Side-chain replacements in a minibinder designed against PilT

The target was the twitching motility protein PilT from Myxococcia, possibly a single domain of it.

Target sequence: MRLLLDTHAALWAVSEPDALSVSAREAIVGAEEIRLSVVSPWELVIKSALGKLVLHRTVEDIWRELEREFAAQTLAVTLAHVLEVGRLAPHHGDPFDRLLIAQARVEGLTMVTRDRVFADYGVVVVRA

Starting binder sequence: MRKRRRSEADEALQRDLPKERAELEKAKRKIDREGDSESTDPKRRRVRRFERILEDKEEKLKKRLQ

Structure prediction before any mutation:
Amino acid sequence: MRLLLDTHAALWAVSEPDALSVSAREAIVGAEEIRLSVVSPWELVIKSALGKLVLHRTVEDIWRELEREFAAQTLAVTLAHVLEVGRLAPHHGDPFDRLLIAQARVEGLTMVTRDRVFADYGVVVVRA
Amino acid sequence: MRKRRRSEADEALQRDLPKERAELEKAKRKIDREGDSESTDPKRRRVRRFERILEDKEEKLKKRLQ
């Protein structure tokens, strides 16, 4: 499987894998490719600055560890990803999630997430 | 001195850590059956990361039960 981890799945993988489902851990271990969108560290920086999330490490350190320990590759946002957001039905309002959905659709990635709404957009989902 | 009472969290760990260990060992065997290749090197690294976290929890529980 070629995976895209959402923000929480990435955090759990690096620090608290027992919070992931058995299926999610198996998918992460066995993946041929793991991608991490730049959307996720952006979300972490915002939530940390707002006091909505307590991180005991810098976002940069977390991200470098994900790349190193999981052989994860950062996925930049392209024009194709942005334009795909406009093709999404209005089931979900969160712009971060909509961009992740768009990236998963354009890149043909399986999403690892706890949010069931992703499946509403025809993305293959492994529950986190 | 009396033994410390175990918390509900400690009892959950005692119940759950052997299951996590068994899952991890199963993953190692599956990767070993695939053999060494460019496609298995990342998988071994991910298992090793999960194993380090599990080892830390096992050691912490061991100290709490002493």
């Amino acid at each position: 499987m070629r995976l895209l981890l959402d923000t929480h799945a990435a955090l759990w993988a690096v620090s608290e894998p027992d919070a992931l489902s058995v299926s999610a851990r198996e998918a992460i271990v066995g993946a041929e490719e793991i991608r991490l969108s730049v959307v996720s560290p952006w979300e972490l920086v915002i939530k940390s600055a707002l006091g909505k999330l307590v991180l005991h490490r810098t976002v940069e350190d977390i991200w470098r560890e994900l790349e190193r320990e999981f052989a994860a590759q950062t996925l930049a946002v392209t024009l194709a990803h942005v334009l795909e957001v406009g093709r999404l039905a209005p089931h979900h309002g969160d712009p971060f999630d909509r961009l992740l959905i768009a990236q998963a659709r354009v890149e043909g990635l399986t999403m690892v997430t706890r949010d069931r709404v992703f499946a509403d957009y025809g993305v293959v989902v492994v529950r986190a | 001195m009396r033994k410390r009472r175990r918390s509900e969290a400690d009892e959950a760990l005692q119940r759950d850590l052997p299951k996590e260990r068994a899952e991890l060992e199963k993953a190692k065997r599956k990767i070993d059956r695939e053999g060494d290749s460019e496609s298995t090197d990342p998988k071994r690294r991910r298992v090793r990361r999960f194993e380090r976290i599990l080892e830390d929890k096992e050691e912490k529980l061991k100290k709490r039960l002493q």

All structures and outcomes below were computed, and none was tested experimentally.

The first step changed binder serine 39 to glycine, and the design scored level with the parent sequence. Ser39 had only grazed target Glu32, and glycine made no consistent contact, so there was apparently little to lose.

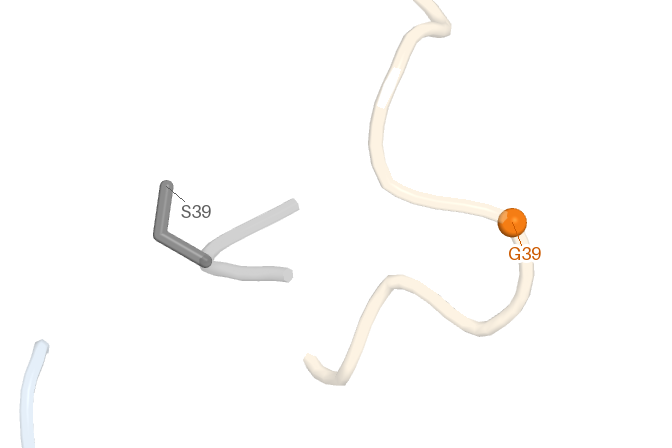
Serine 39 to glycine, with the old binder overlaid on the new pose and the old side chain gray, the new residue orange and no target residue (otherwise blue) near enough to draw. Only one of the repeated predictions is pictured each time, with dashes for its possible hydrogen bonds; only those that persist from model to model count as bonds in the text.

Replacing arginine 46 with glycine and arginine 49 with phenylalanine was computed to be highly unfavorable. Arg46 had hydrogen-bonded to the target backbone at Ile28, Val29, Ala31 and Phe70, while Arg49 had bonded to the backbone of target Val14 and formed a salt bridge with Glu65. Neither new side chain can make such bonds, which may explain why no reliable pose emerged, although the two effects could not be separated.

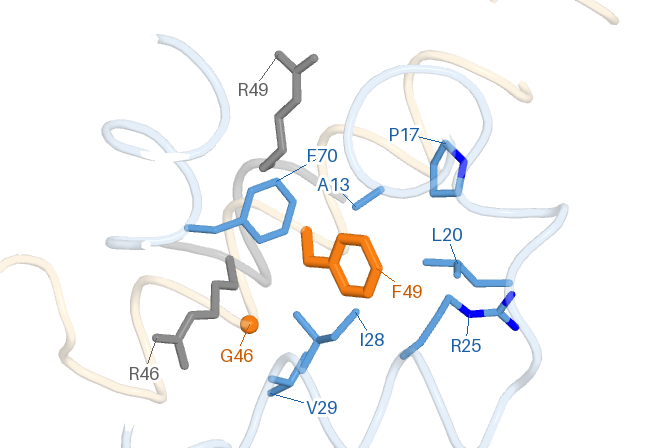
Arginine 46 to glycine and arginine 49 to phenylalanine, with target Ala13, Ile28, Val29 and Phe70.

With lysine 43 changed to arginine, the modelled interaction got weaker. Both residues lay against target Gly30, but only lysine formed a salt bridge with target Glu32. The charge was unchanged, so the bulkier guanidinium group may have fitted this spot less well.

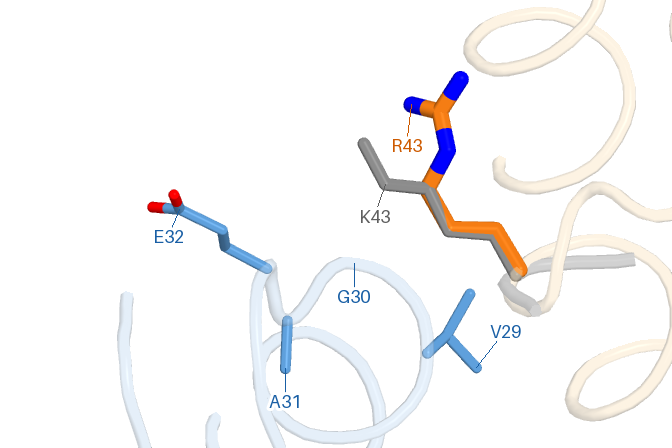
Lysine 43 to arginine, with target Gly30 and Glu32.

The replacement of arginine 45 with lysine made no appreciable difference to the prediction. A hydrogen bond to the backbone of target Arg68 gave way to glancing contact with Arg68 and Glu69, suggesting that this bond contributed little.

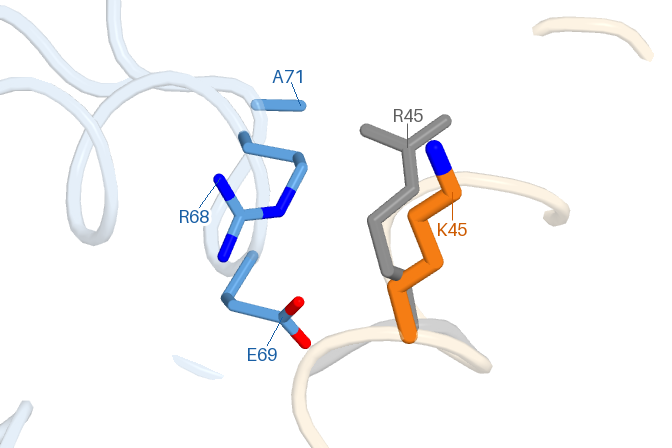
Arginine 45 to lysine, with target Arg68, Glu69 and Ala71.

The next step combined glutamate 20 to glutamine with arginine 45 to glutamate and was computed to be about neutral. Neutral Gln20 rested against target Asp18, where Glu20 had faced a like charge. Glu45 lost the bond to target Arg68 and only brushed Glu69, which gained a salt bridge with binder Arg49. Gains and losses may have cancelled, and the parent sequence was retained.

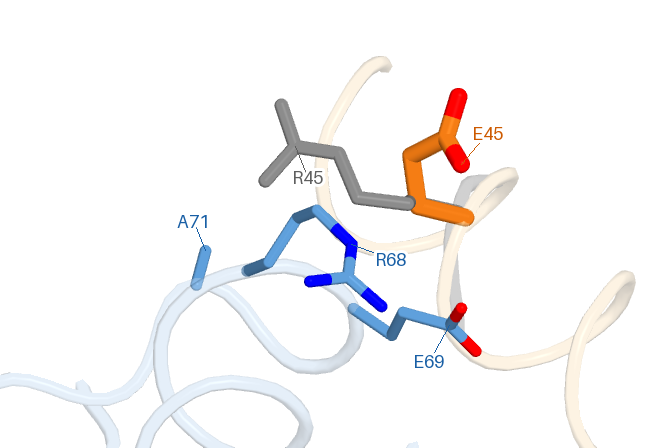
Arginine 45 to glutamate, with target Arg68, Glu69 and Ala71.

Arginine 45 to tyrosine, together with isoleucine 53 to leucine, scored far below the parent sequence. Ile53 had sat against target Ser15 and Pro17, but the variant could not be placed reliably. A bulky ring at 45, altered branching at 53, or both could have been responsible.

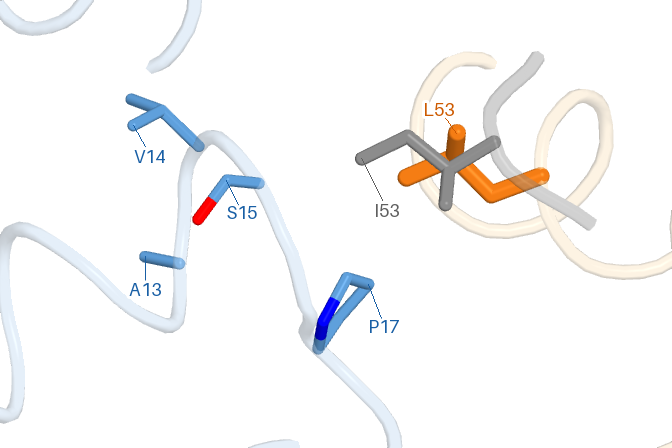
Isoleucine 53 to leucine, with target Val14, Ser15 and Pro17.

Changing arginine 46 to phenylalanine and valine 47 to tyrosine was expected to hurt greatly. The complex had no dependable pose. Phenylalanine cannot reproduce the hydrogen bonds from Arg46 to the target backbone, and tyrosine may have been too large where Val47 had met target Val29.

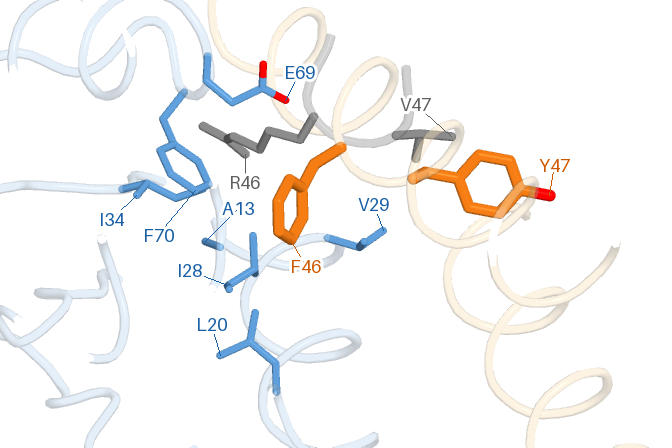
Arginine 46 to phenylalanine and valine 47 to tyrosine, with target Ile28, Val29, Ile34 and Phe70.

When proline 42 was changed to lysine, the modelled interaction got stronger, and this design became the parent sequence. Both residues lay against target Ala71, so the contacts did not explain the gain. Proline lacks a backbone amide hydrogen, and lysine may have better suited the binder's second helix, which supplied most of the interface.

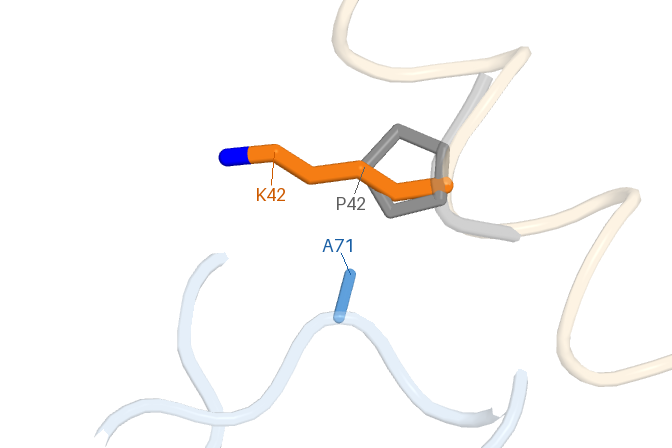
Proline 42 to lysine, with target Ala71.

The replacement of phenylalanine 50 with isoleucine scored far below the new parent sequence. The ring had occupied a largely nonpolar patch formed by target Ala13, Pro17, Arg25, Val29 and Phe70. The variant's pose was uncertain, probably because a shorter, branched side chain could not span that patch despite being hydrophobic.

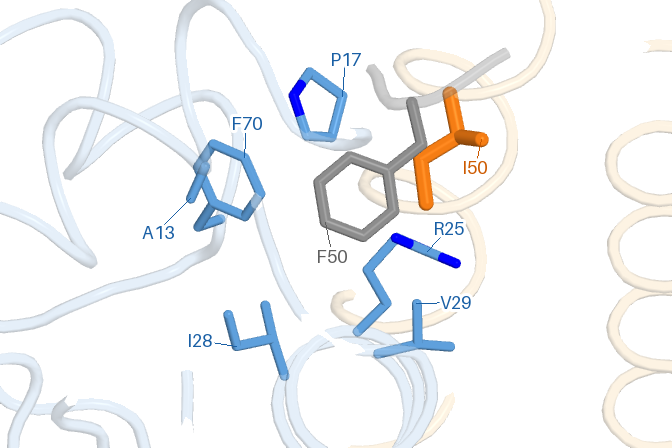
Phenylalanine 50 to isoleucine, overlaid on the earlier design's pose, with target Ala13, Pro17, Arg25, Val29 and Phe70.

Glutamate 23 to aspartate, paired with phenylalanine 50 to tyrosine, was computed to be strongly unfavorable. The shorter Asp23 lost the salt bridge to target Arg25 and lay near the like-charged target Glu26. Tyr50 kept most of the ring's contacts but lost target Ala13, and binder Ile53 parted from target Ser15. The added hydroxyl may have suited the nonpolar patch poorly, though either replacement could have caused the drop.

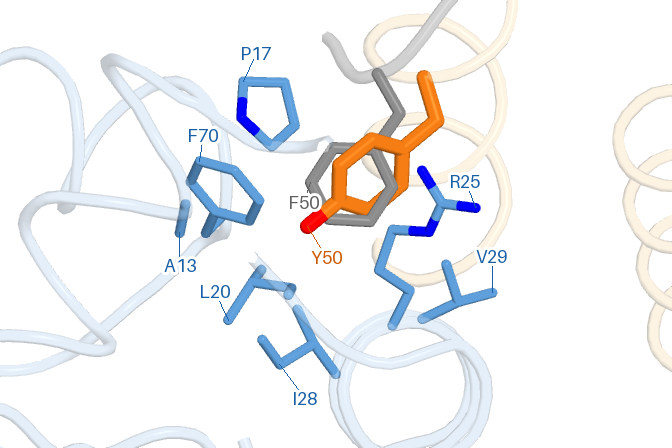
Phenylalanine 50 to tyrosine, with target Ala13, Pro17, Arg25, Val29 and Phe70.

Arginine 45 to glutamate, now made alone, left the modelled interaction much weaker. In this parent sequence Arg45 only skimmed target Arg68, Glu69 and Ala71. Glu45 grazed just Glu69, and binder Ile53 lost target Ser15. Repulsion from Glu69 was plausible, but the same replacement had been tolerated alongside Gln20 and Pro42. Its cost therefore seemed to depend on the surrounding sequence, and the contacts did not account for its size.

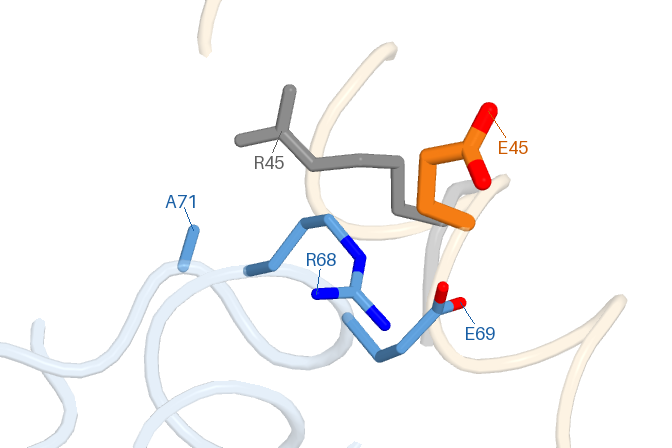
Arginine 45 to glutamate, with target Arg68, Glu69 and Ala71.

A step combining isoleucine 31 to glutamate with arginine 46 to asparagine was expected to hurt severely. No trustworthy pose was obtained. Ile31 had made only marginal contact with target Val29, whereas Arg46 had bonded to the target backbone and lain against Val29, Ile34 and Phe70. Asparagine can donate hydrogen bonds but was probably too short, although a charge at 31 might also have disturbed the binder's fold.

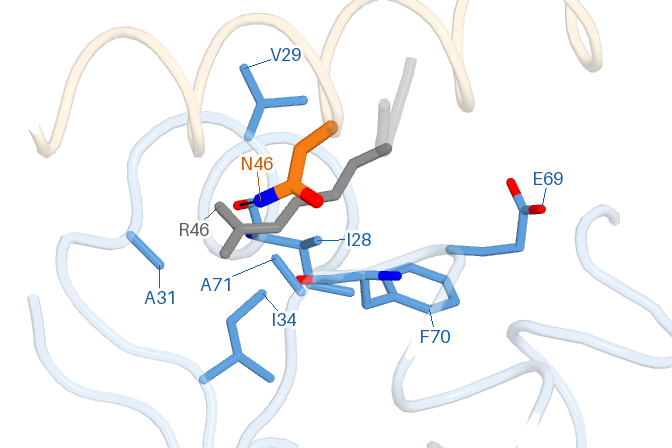
Arginine 46 to asparagine, with target Val29, Ala31, Ile34 and Phe70.

With lysine 43 and arginine 46 both changed to leucine, the design scored far below the parent sequence. Leu43 left target Gly30, and Leu46 touched target Ile28 and Phe70 without any hydrogen bonds to the backbone. The binder shifted, with Val47 losing target Val29 and Glu20 taking over from Glu23 as the partner of target Arg25. Nonpolar contact alone apparently could not hold the original position.

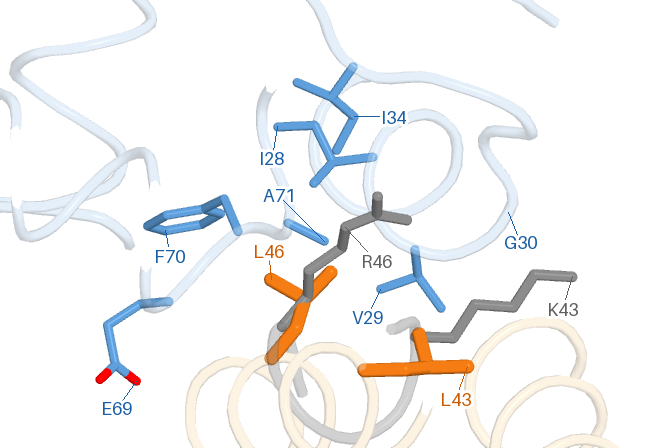
Lysine 43 to leucine and arginine 46 to leucine, with target Ile28, Val29, Gly30 and Phe70.

Serine 39 to leucine, together with leucine 54 to phenylalanine, was computed to be favorable, and both were carried into the parent sequence. Neither old residue had held a consistent target contact. Leu39 now rested on target Glu32, and Phe54 on target Pro17 and Asp18. Binder Phe50 also reached target Ile28, and binder Lys57 gained a salt bridge with target Glu16. The larger side chains probably extended the buried surface at both ends of the interface, but neither was tried alone.

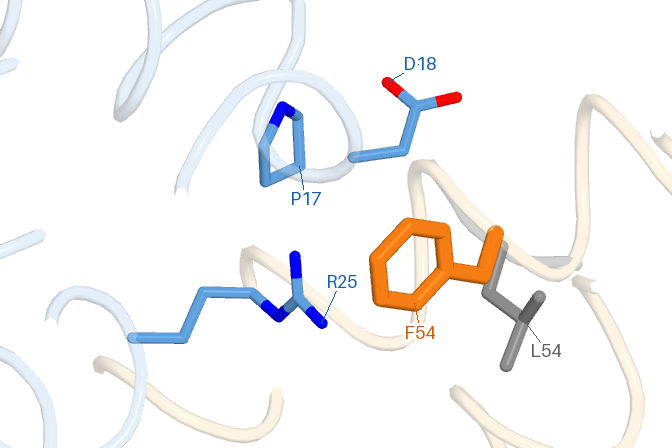
Leucine 54 to phenylalanine, with target Pro17, Asp18 and Arg25.

Changing glutamate 23 to arginine was expected to hurt. The salt bridge with target Arg25 became a close approach of two positive charges, the likely cause of the decline. Arg23 gained contact with target Val22, and binder Glu20 paired with Arg25 instead, but these apparently did not compensate.

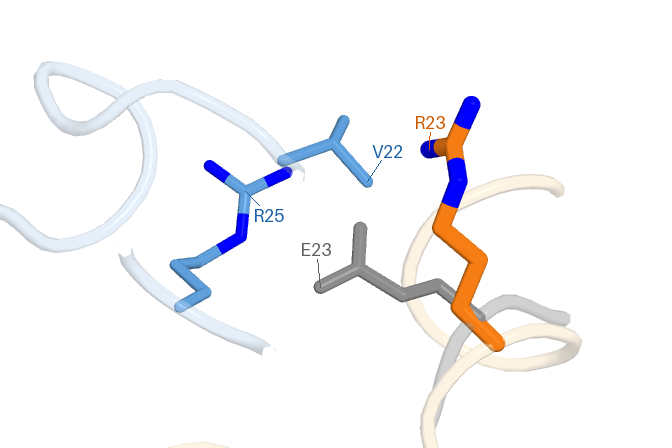
Glutamate 23 to arginine, with target Val22 and Arg25.

Glutamate 23 to arginine was then combined with lysine 57 to methionine, and the design scored below the parent sequence. Position 23 again lost its salt bridge to target Arg25. The uncharged Met57 stayed against target Asp18 but gave up the salt bridges to Glu16 and Asp18. Since Arg23 alone had been similarly unfavorable, no separate cost could be assigned to methionine.

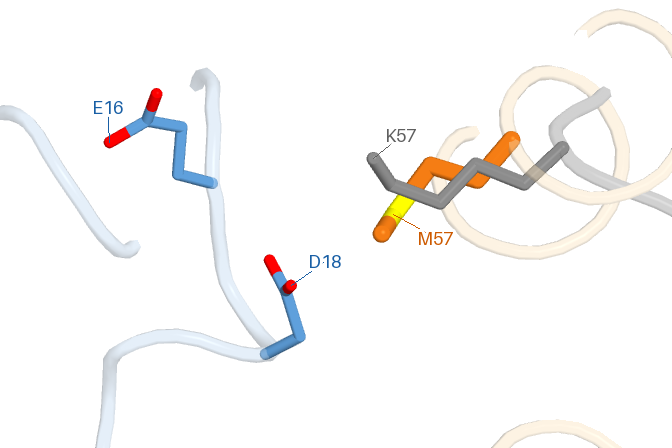
Lysine 57 to methionine, with target Glu16 and Asp18.

Replacing proline 18 with arginine left the modelled interaction essentially unchanged, and the replacement was not kept. Neither residue, on the binder's first helix, made lasting contact with the target.

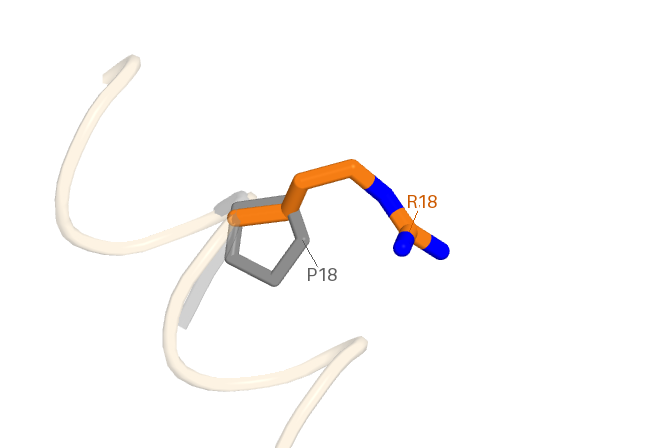
Proline 18 to arginine, with no target residue near enough to draw.

The best design carried serine 39 to leucine, proline 42 to lysine and leucine 54 to phenylalanine. It scored far above the starting binder, and its interface was predicted with confidence.

Final binder sequence: MRKRRRSEADEALQRDLPKERAELEKAKRKIDREGDSELTDKKRRRVRRFERIFEDKEEKLKKRLQ

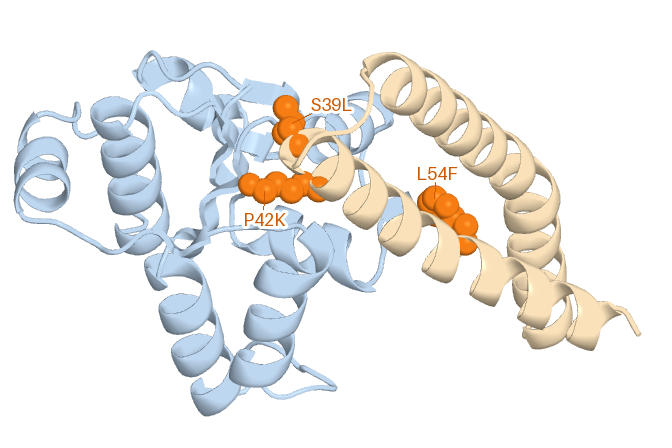
The final complex, with the target pale blue, the binder pale orange and the side chains that differ from the start as orange spheres.

Overall, the predictions favored a binder helix centered on Arg46 and Phe50. Position 46 appeared to need a long hydrogen-bond donor reaching the target backbone at Ile28, Val29, Ala31 and Phe70; every design lacking this arginine scored far lower, though each carried a second replacement. Position 50 favored a plain aromatic ring on the nonpolar patch around target Pro17, Val29 and Phe70. Binder Val47 and Ile53 supplied nonpolar contact beside it, and the larger pair Leu39 and Phe54 was preferred at the edges.

Around this core, the favored design placed positive binder residues near target acids: Arg49 at Glu65, Arg52 at Glu69 and Lys57 at Glu16 and Asp18, although their individual contributions were not established. Binder Glu23 complemented target Arg25, lysine was preferred to proline at 42 and to arginine at 43, and position 45 accepted either arginine or lysine. The predictions argued against removing Arg46, shrinking Phe50, placing a positive charge at 23, or introducing glutamate at 45 on its own.